The starting design is an antibody Fv that lies across the strands and neighbouring loops of a translation elongation factor-like protein from Chloroflexota. All structures and outcomes described here come from computation, not experiment.

Target sequence: MTNGERIGEVTHYYNKISVAVVKLSQDLKVGDSVHFLGRHTDLQQEITSMQIEHQSVTEVTAGDEVAIKVKQRVRRGDSVFKLTEE

Starting design: VH: QVQLVQSGAEVKKPGASVKVSCKASGYTFTSYFISWVRQAPGQGLEWMGVILNPDLIKYAQKLQGRVTMTTDTSTSTAYMELRSLRSDDTAVYYCARRTHYAMDVWGQGTTVTVSS VL: DIQMTQSPSSLSASVGDRVTITCRASEDVSKYLSWYQQKPGKAPKLLIYAASKLHTGVPSRFSGSGSGTDFTLTISSLQPEDFATYYCQQYSYGITFGQGTKLEIK

The predicted pose of the binder on its target:
């Protein structure tokens, strides 16, 4: 069992500030574990900060684009999975 | 019972290619990643890449351009092909079912020997 | 690339001993670390994921701890069947294994 669901896709990456913009198809909150996966990307991290319209948020619902601080470069088109513990 | 069963040992000459198969049973094949890991004699484990489907494949950077990973969902089988073989590709090649967390089920391994 | 360094490279211990194996990451990998056991001639087996979670069927004498860069695998009372090589593996950024720790039981 994969123990995670695909919750979105990276739409943009801002290199200078290490921020990924993600279009969400499911809810996300600070503290969740996510997996960014694509041809050049295999990154797992906790969500430490999120912003919508330059405002810090702790929760985001499905359908929104959200800016997420990322530890490493991610690429447009990368899949984003929200992880659950077994 | 979850199992991964790999194809048999191969002996190859430098410059040839090898294609190893990994047949899965006992679980929903399309719901898990398959990762490939190799181990040279007396050495540690080296990750080679991962595949979920044709749109979600990542190779280890040092193998990029020489390796191709595919799946056949109708037979629940994963394949790893390594081209332009060199003597330092001699290793046991494992497939493993990968969750996001870990490789929780492993195949028995396939020995590939590359010698002139 | 994130480098994983295990210590010690090998050790010998007696049945009943408490054994500790360490794994150090070159960068913060948070809790994204797994431990594997490999016996000679066999495929690796998953012991621990998420730094401290025991995989199903793993004896409770095995435990894992740590976060960030420093991780420990502990066997609280060594058994004869624990003779093996142990590998840590990070999965925070890409996948890398430690070089392994060979445990010999007298």
């Amino acid at each position: 069992m994969t123990n995670g669901e695909r919750i979105g896709e990276v739409t943009h990456y801002y290199n200078k500030i290490s921020v990924a913009v993600v279009k969400l198809s499911q809810d996300l909150k600070v503290g969740d574990s996510v997996h960014f996966l694509g041809r050049h990307t295999d990154l797992q991290q906790e969500i430490t900060s999120m912003q919508i319209e330059h405002q810090s948020v702790t929760e985001v619902t499905a359908g929104d684009e959200v800016a997420i601080k990322v530890k490493q470069r991610v690429r447009r088109g990368d899949s984003v999975f929200k992880l659950t513990e077994e | 019972q979850v199992q991964l069963v790999q194809s048999g040992a191969e002996v190859k000459k430098p410059g040839a290619s090898v294609k190893v198969s990994c047949k899965a049973s006992g679980y929903t094949f399309t719901s898990y990643f398959i990762s490939w890991v190799r181990q040279a004699p007396g050495q540690g484990l080296e990750w080679m890449g991962v595949i979920l489907n044709p749109d979600l494949i990542k190779y280890a950077q040092k193998l990029q351009g020489r390796v191709t990973m595919t799946t056949d969902t109708s037979t629940s089988t994963a394949y790893m092909e390594l081209r332009s073989l060199r003597s330092d590709d001699t290793a046991v090649y494992y497939c493993a079912r990968r969750t996001h967390y870990a490789m929780d089920v492993w195949g028995q391994g396939t020995t590939v020997t590359v010698s002139s | 690339d994130i480098q994983m360094t295990q210590s010690p490279s090998s050790l010998s211990a007696s049945v009943g001993d408490r054994v500790t194996i360490t794994c150090r990451a070159s960068e913060d990998v948070s809790k994204y670390l797994s431990w594997y056991q490999q016996k000679p001639g066999k495929a690796p087996k998953l012991l621990i994921y998420a730094a401290s979670k025991l995989h199903t069927g793993v004896p409770s004498r095995f435990s894992g701890s740590g976060s960030g860069t420093d991780f420990t695998l502990t066997i609280s009372s060594l058994q004869p069947e624990d003779f093996a090589t142990y590998y840590c593996q990070q999965y925070s950024y890409g996948i890398t294994f430690g070089q392994g720790t060979k445990l010999e039981i007298k």

Binder residues are marked HC (heavy chain) or LC (light chain), and unmarked residues belong to the target. Numbering runs sequentially along each chain.

In CDR-H3, HC H100 sits against H35, F81 and L83, HC Y101 lies beside N3, L83 and T84, and HC R98 forms a salt bridge with D42. CDR-L3 makes backbone hydrogen bonds with D42 and Q44. In CDR-L1, LC Y32 covers Q44 and Q45, while LC D28 pairs with K71. Each step is compared with the baseline, the best design up to that point.

## Step 1: LC 30 and 92

Is any binding benefit predicted from LC S30A/S92D? No benefit, no harm, so the baseline stays. LC 30 only grazes K71 with either side chain. In CDR-L3, LC D92 keeps the backbone pairing with Q44 and gains a salt bridge with K71. However, LC D28 loses its bridge to that lysine, and LC Y32 loses its hydrogen bond to S33. One acid seems simply to take over from another.

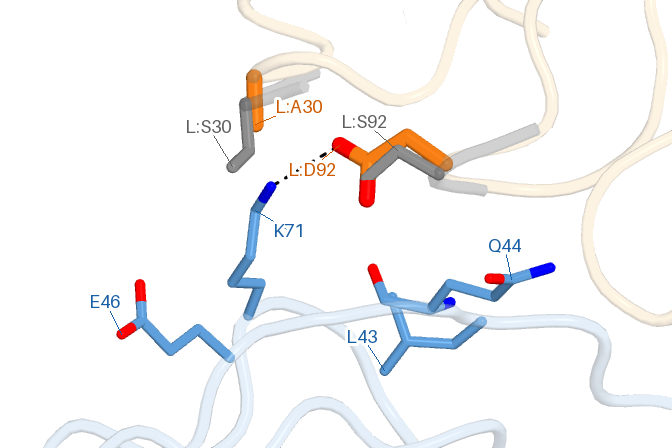
LC S30A/S92D beside target Q44, E46 and K71, with old side chains gray, new ones orange and target residues blue. Here and below, any dashes link polar atoms that lie close in one sampled model; the text follows the consensus of the predictions, so the two can differ.

## Step 2: LC 49 and 93

Would LC Y49H/Y93I disrupt binding? No, it enhances predicted binding and becomes the baseline. The framework replacement at LC 49 gives up a hydrogen bond to the E86 backbone. In CDR-L3, LC I93 rests against K71 and Q72, where tyrosine met L43 and Q72, and LC S92 gains a hydrogen bond to K71. The compact isoleucine may fit the hydrocarbon stems of those side chains better, though either replacement could be responsible.

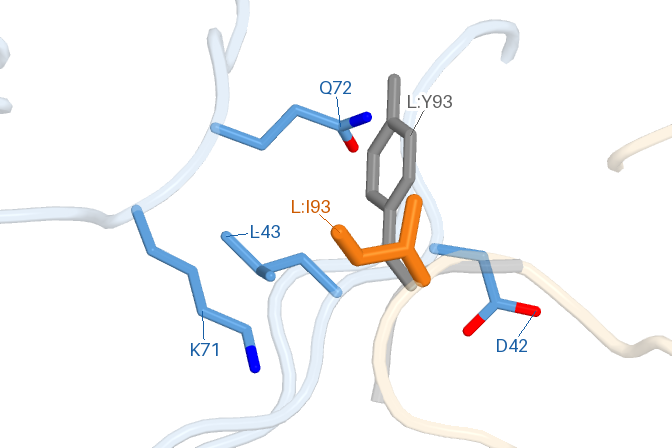
LC Y93I near target L43, K71 and Q72.

## Step 3: LC 29 and 94

If the LC V29A/G94F variant were made, would it lose grip on the target? No, its grip is expected to tighten, and both replacements carry forward. LC 29, in CDR-L1, stays marginal to K71. LC F94 keeps glycine's backbone hydrogen bond with D42 and adds a ring against H40, T41 and D42. Covering that surface is the likelier source of the gain, although it is not tested alone.

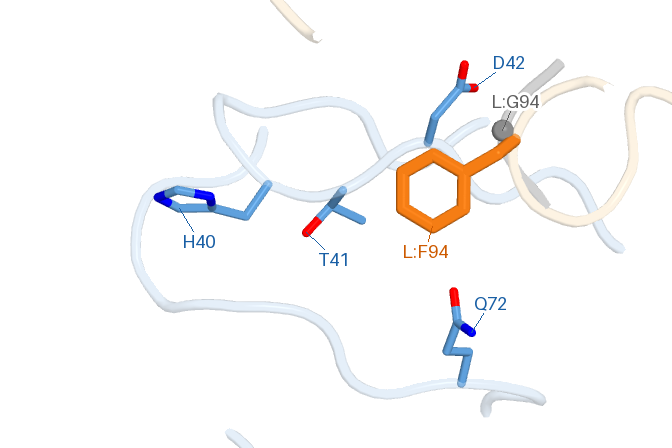
LC G94F beside target H40, T41 and D42.

## Step 4: HC 33 and 57

Should HC F33L/I57V be avoided? Yes, predicted binding drops sharply, and the model cannot place the binder reliably. In the baseline, HC F33 of CDR-H1 leans on L37, while HC I57 of CDR-H2 only brushes R39. Both replacements stay hydrophobic but shrink, which could loosen the contact with L37 or the support for these loops.

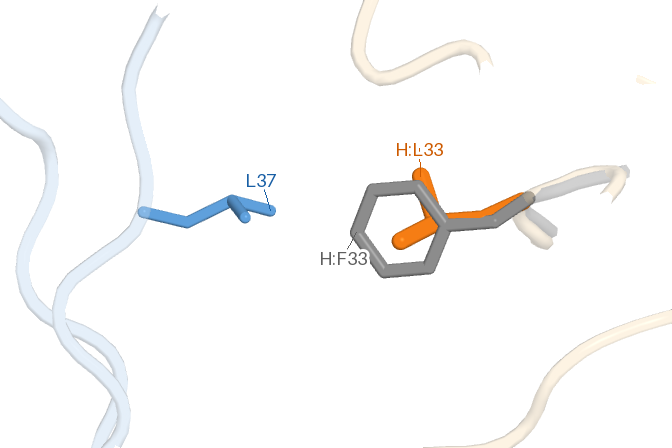
HC F33L near target L37, overlaid on the baseline pose.

## Step 5: HC 57 and 58

Does HC I57V/K58L offer any binding benefit? None. It is a major predicted liability, with no dependable binding mode. Both CDR-H2 residues lie at the fringe of R39 in the baseline, so their contacts explain little. Leucine removes a charge near a polar target loop, but HC I57V, shared with step 4, is also a suspect.

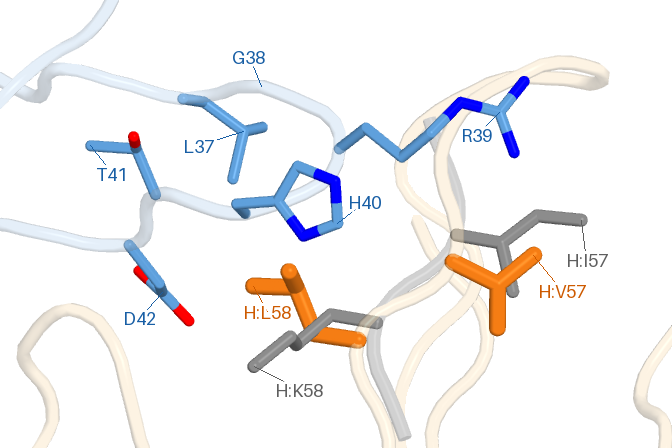
HC I57V/K58L along target L37 to D42, overlaid on the baseline pose.

## Step 6: HC 101 and LC 31

Would HC Y101S/LC K31P disrupt binding? Yes, severely in the prediction, leaving the arrangement of the complex uncertain. HC Y101 spreads over N3, L83 and E86 and hydrogen-bonds to the T84 backbone, a span serine cannot cover. LC K31 has only glancing contact with S33 and E46, but proline could distort CDR-L1. Either change might account for the loss.

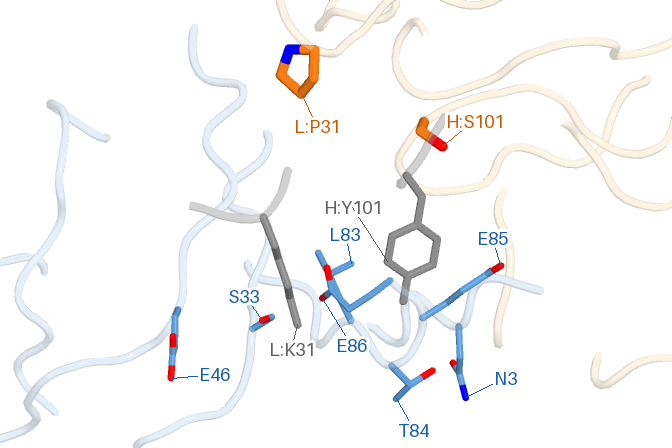
HC Y101S/LC K31P with target N3, S33, E46 and L83 to E86.

## Step 7: HC 98 and LC 32

Would an HC R98K/LC Y32F variant lose its grip? No, its modelled grip stays about the same, and the baseline is kept. HC K98 does not maintain arginine's salt bridge with D42. LC F32 lies against S33, Q44 and Q45 but, lacking the hydroxyl, drops the hydrogen bonds to S33 and the Q45 and E46 backbone. These polar links appear dispensable here, perhaps because HC K58 compensates by contacting D42 and bonding to the G38 backbone.

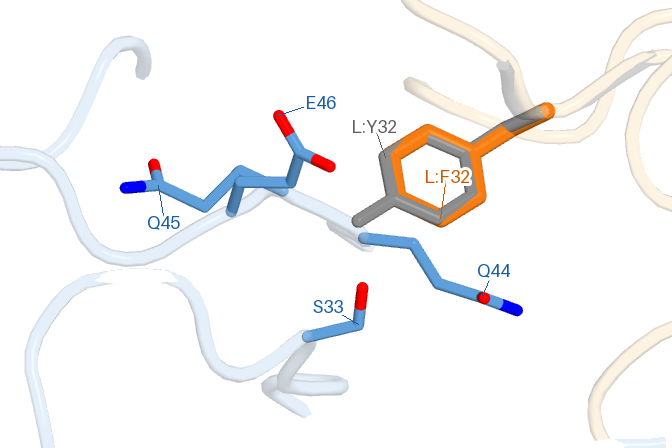
LC Y32F against target S33, Q44, Q45 and E46.

## Step 8: HC 55 and LC 91

Should HC D55N/LC Y91F be avoided? Yes, computed binding falls steeply. HC 55, in CDR-H2, has no lasting target contact in either form. LC F91 draws back from Q44, where tyrosine sat snugly. Elsewhere, HC S31 and HC H100 gain hydrogen bonds to the N3 backbone, but HC Y101 leaves N3, LC I93 leaves Q72, and LC D28 loses a hydrogen bond to K71. This suggests a shifted fit, without revealing which replacement causes it.

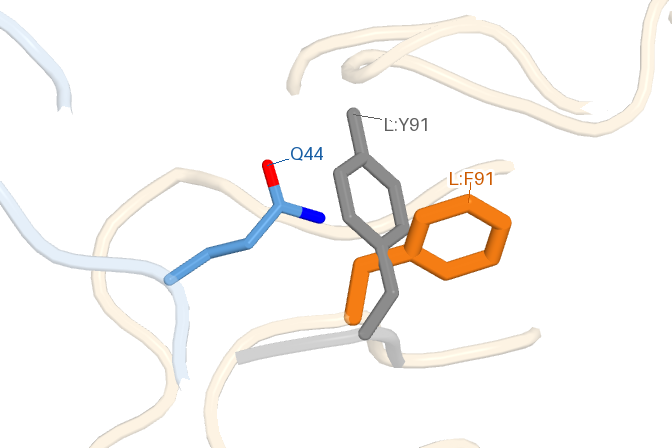
LC Y91F next to target Q44.

## Step 9: HC 100 and 101

Is there any binding benefit from HC H100M/Y101F? None. The predicted penalty is large, and no trustworthy placement emerges. HC H100 hydrogen-bonds to H35 while nestling against H35, F81 and L83. Methionine is hydrophobic but lacks the ring and its polar nitrogens, and phenylalanine lacks the hydroxyl that HC Y101 can offer the T84 backbone. This patch may need hydrogen bonding as well as nonpolar contact.

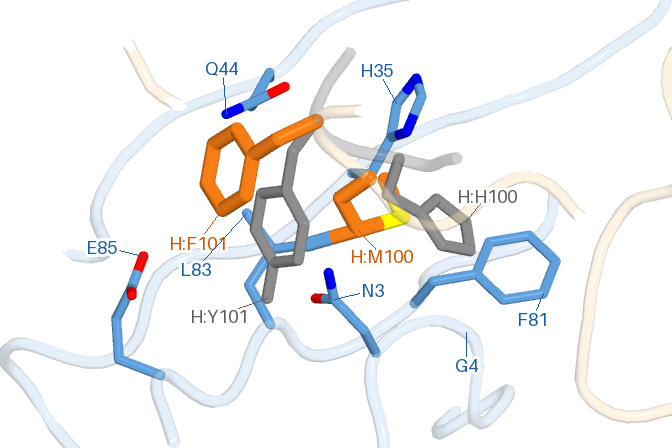
HC H100M/Y101F among target N3, H35, Q44, F81 and L83.

## Step 10: HC 98 and 99

Would HC R98N/T99G disrupt binding? Yes, heavy disruption is predicted, and the binder finds no convincing position. Asparagine cannot form the salt bridge with D42, but step 7 loses that bridge without harm, and HC T99 only skims N3. The contacts therefore fall short of an explanation. A shorter side chain followed by a flexible glycine may unsettle CDR-H3.

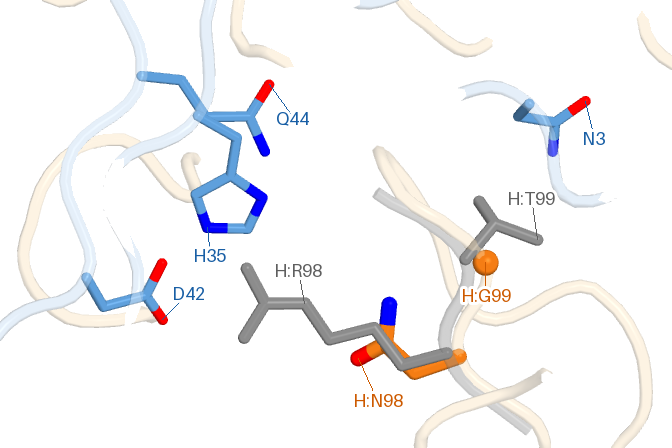
HC R98N/T99G near target N3, H35, D42 and Q44, overlaid on the baseline pose.

## Step 11: HC 33 and LC 49

If HC F33M/LC H49T were made, would it lose grip? Yes, its predicted grip loosens greatly, with no reliable model of the complex. In the baseline, HC F33 contacts L37 and LC H49 has settled against E86. Both rings are removed here. Together with step 4, this hints that HC 33 prefers an aromatic side chain, though neither step isolates it.

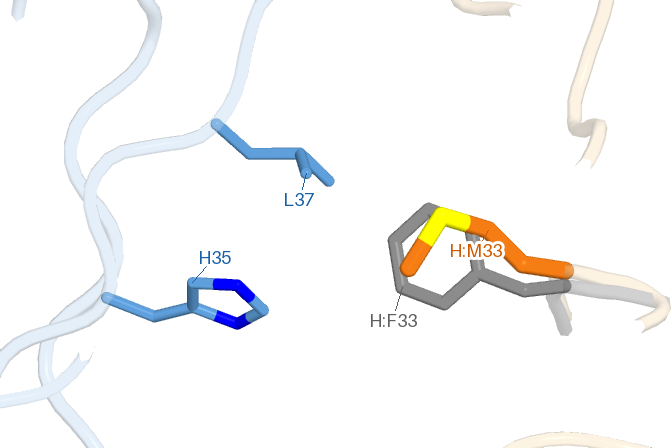
HC F33M near target H35 and L37, overlaid on the baseline pose.

## Step 12: HC 100 and LC 93

Should HC H100Q/LC I93K be avoided? Yes, predicted binding is much weaker. HC Q100 keeps its backbone hydrogen bond to Q44 but abandons H35 and F81, contacting M1, N3, L83 and T84 instead. LC K93 adds a hydrogen bond to Q72, while LC D28 and LC S92 lose ones to K71 and Q44, respectively. As in step 9, losing histidine's fit against H35 is a plausible cause, though lysine also brings positive charge near K71.

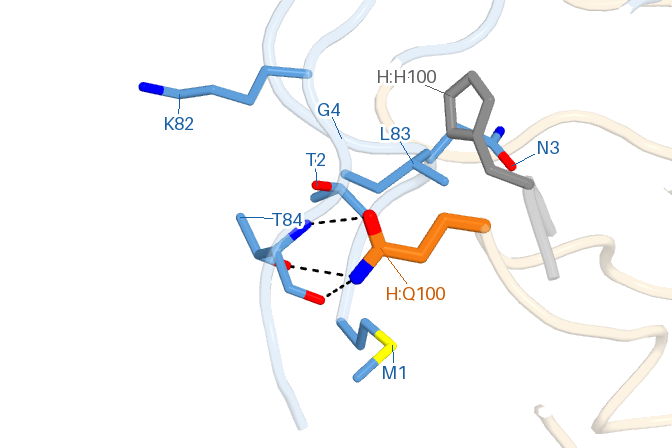
HC H100Q beside target M1 to G4, L83 and T84.

## Step 13: HC 57 and LC 92

Does HC I57W/LC S92W bring any binding benefit? None. It is a serious liability in the model, which cannot settle on a pose. The small LC S92 hydrogen-bonds to both the Q44 backbone and K71, and tryptophan may crowd that space. HC I57 hardly reaches R39, yet it is also replaced in steps 4 and 5, so a structural role is possible.

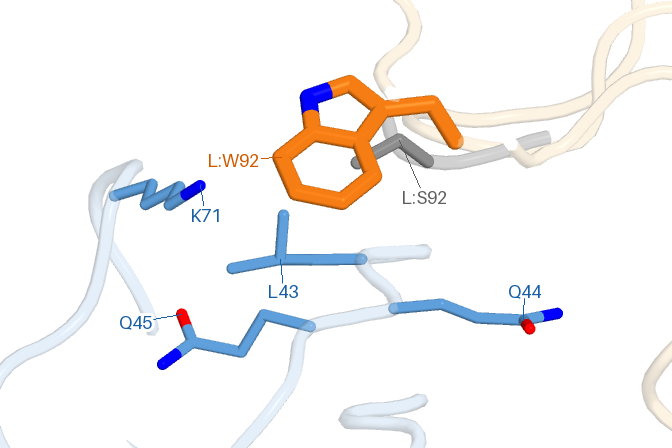
LC S92W near target L43, Q44, Q45 and K71.

## Step 14: HC 101 and LC 32

Would HC Y101N/LC Y32N disrupt binding? Yes, predicted binding suffers badly, and the binder's placement becomes doubtful. One tyrosine covers N3 and L83, the other Q44 and Q45. Asparagine can hydrogen-bond but has neither their reach nor their flat face. Since step 7 tolerates phenylalanine at LC 32, lost ring surface at one or both sites is a reasonable explanation.

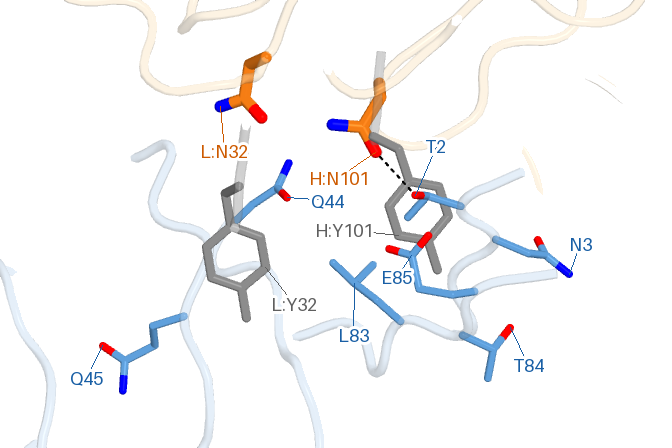
HC Y101N/LC Y32N with target N3, Q44, Q45, L83 and T84.

## Step 15: LC 49 and 92

Would an LC H49K/S92R variant lose its grip? Yes, a far looser grip is expected. LC K49 gives up the contact with E86. LC R92 keeps the backbone pairing with Q44 but presses a positive charge against K71. LC D28 loses its salt bridge and hydrogen bond to that lysine, and LC Y32 loses its bond to S33. Aspartate is tolerated at LC 92 in step 1, so repulsion, perhaps with crowding, is a likely contributor.

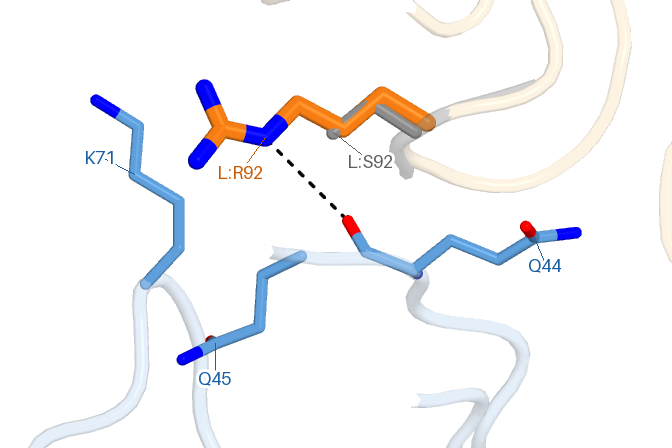
LC S92R beside target Q44, Q45 and K71.

## Step 16: HC 52 and 101

Should HC L52Y/Y101W be avoided? No, it greatly boosts predicted binding and becomes the baseline. Leucine at HC 52, in CDR-H2, has no consistent target contact, whereas tyrosine reaches H35, L37 and D42 and hydrogen-bonds to D42. HC W101 retains N3, L83 and the bond to the T84 backbone, trading E86 for S33 and E85. Meanwhile, HC F33 shifts from L37 to T2, and HC R98 releases D42. Both new rings combine broad contact with a hydrogen-bond donor, which may explain the gain, but their shares cannot be separated.

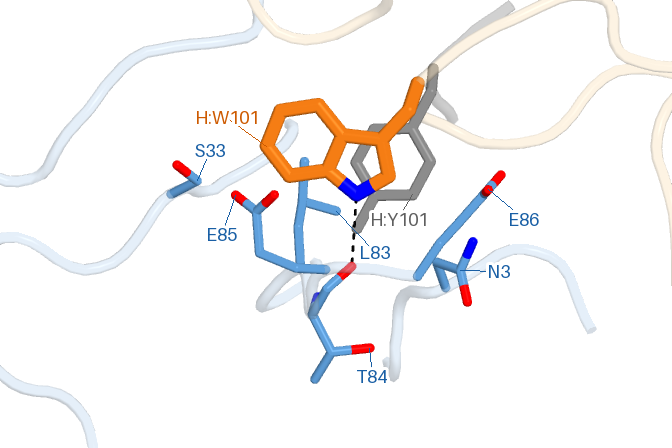
HC Y101W against target N3, S33, L83, T84 and E85.

## What the target favors

The best design overall comes from step 16 and carries HC L52Y/Y101W and LC V29A/Y49H/Y93I/G94F. Its interface is modelled with confidence, and its predicted binding far exceeds that of the starting design.

Final design: VH: QVQLVQSGAEVKKPGASVKVSCKASGYTFTSYFISWVRQAPGQGLEWMGVIYNPDLIKYAQKLQGRVTMTTDTSTSTAYMELRSLRSDDTAVYYCARRTHWAMDVWGQGTTVTVSS VL: DIQMTQSPSSLSASVGDRVTITCRASEDASKYLSWYQQKPGKAPKLLIHAASKLHTGVPSRFSGSGSGTDFTLTISSLQPEDFATYYCQQYSIFITFGQGTKLEIK

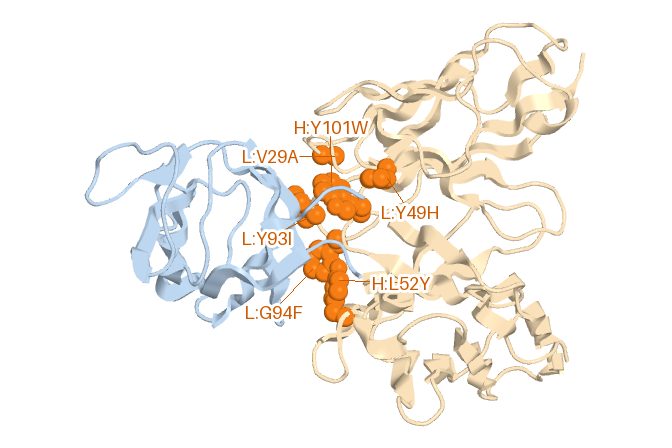
The final complex, with the target pale blue, the binder pale orange and side chains that differ from the start as orange spheres.

The predictions favor rings that can also hydrogen-bond on the heavy-chain side: histidine at HC 100 against H35, F81 and L83, tryptophan at HC 101 over L83 and T84, and tyrosine at HC 52 between H35, L37 and D42. On the light-chain side, they favor an aromatic LC 32 and tyrosine at LC 91 against Q44, with CDR-L3 backbone pairing to D42 and Q44. That loop does well with a small polar residue at LC 92, isoleucine at LC 93 and phenylalanine at LC 94. K71 suits a nearby acid, though a second brings no gain, and the salt bridge to D42 appears optional.

The predictions argue against positive charge or bulk at LC 92, small side chains at HC 101, and replacing HC H100, HC F33 or HC I57. Glycine at HC 99 and proline at LC 31 also warrant caution. Because every step changes two residues, these preferences remain inferences from pairs.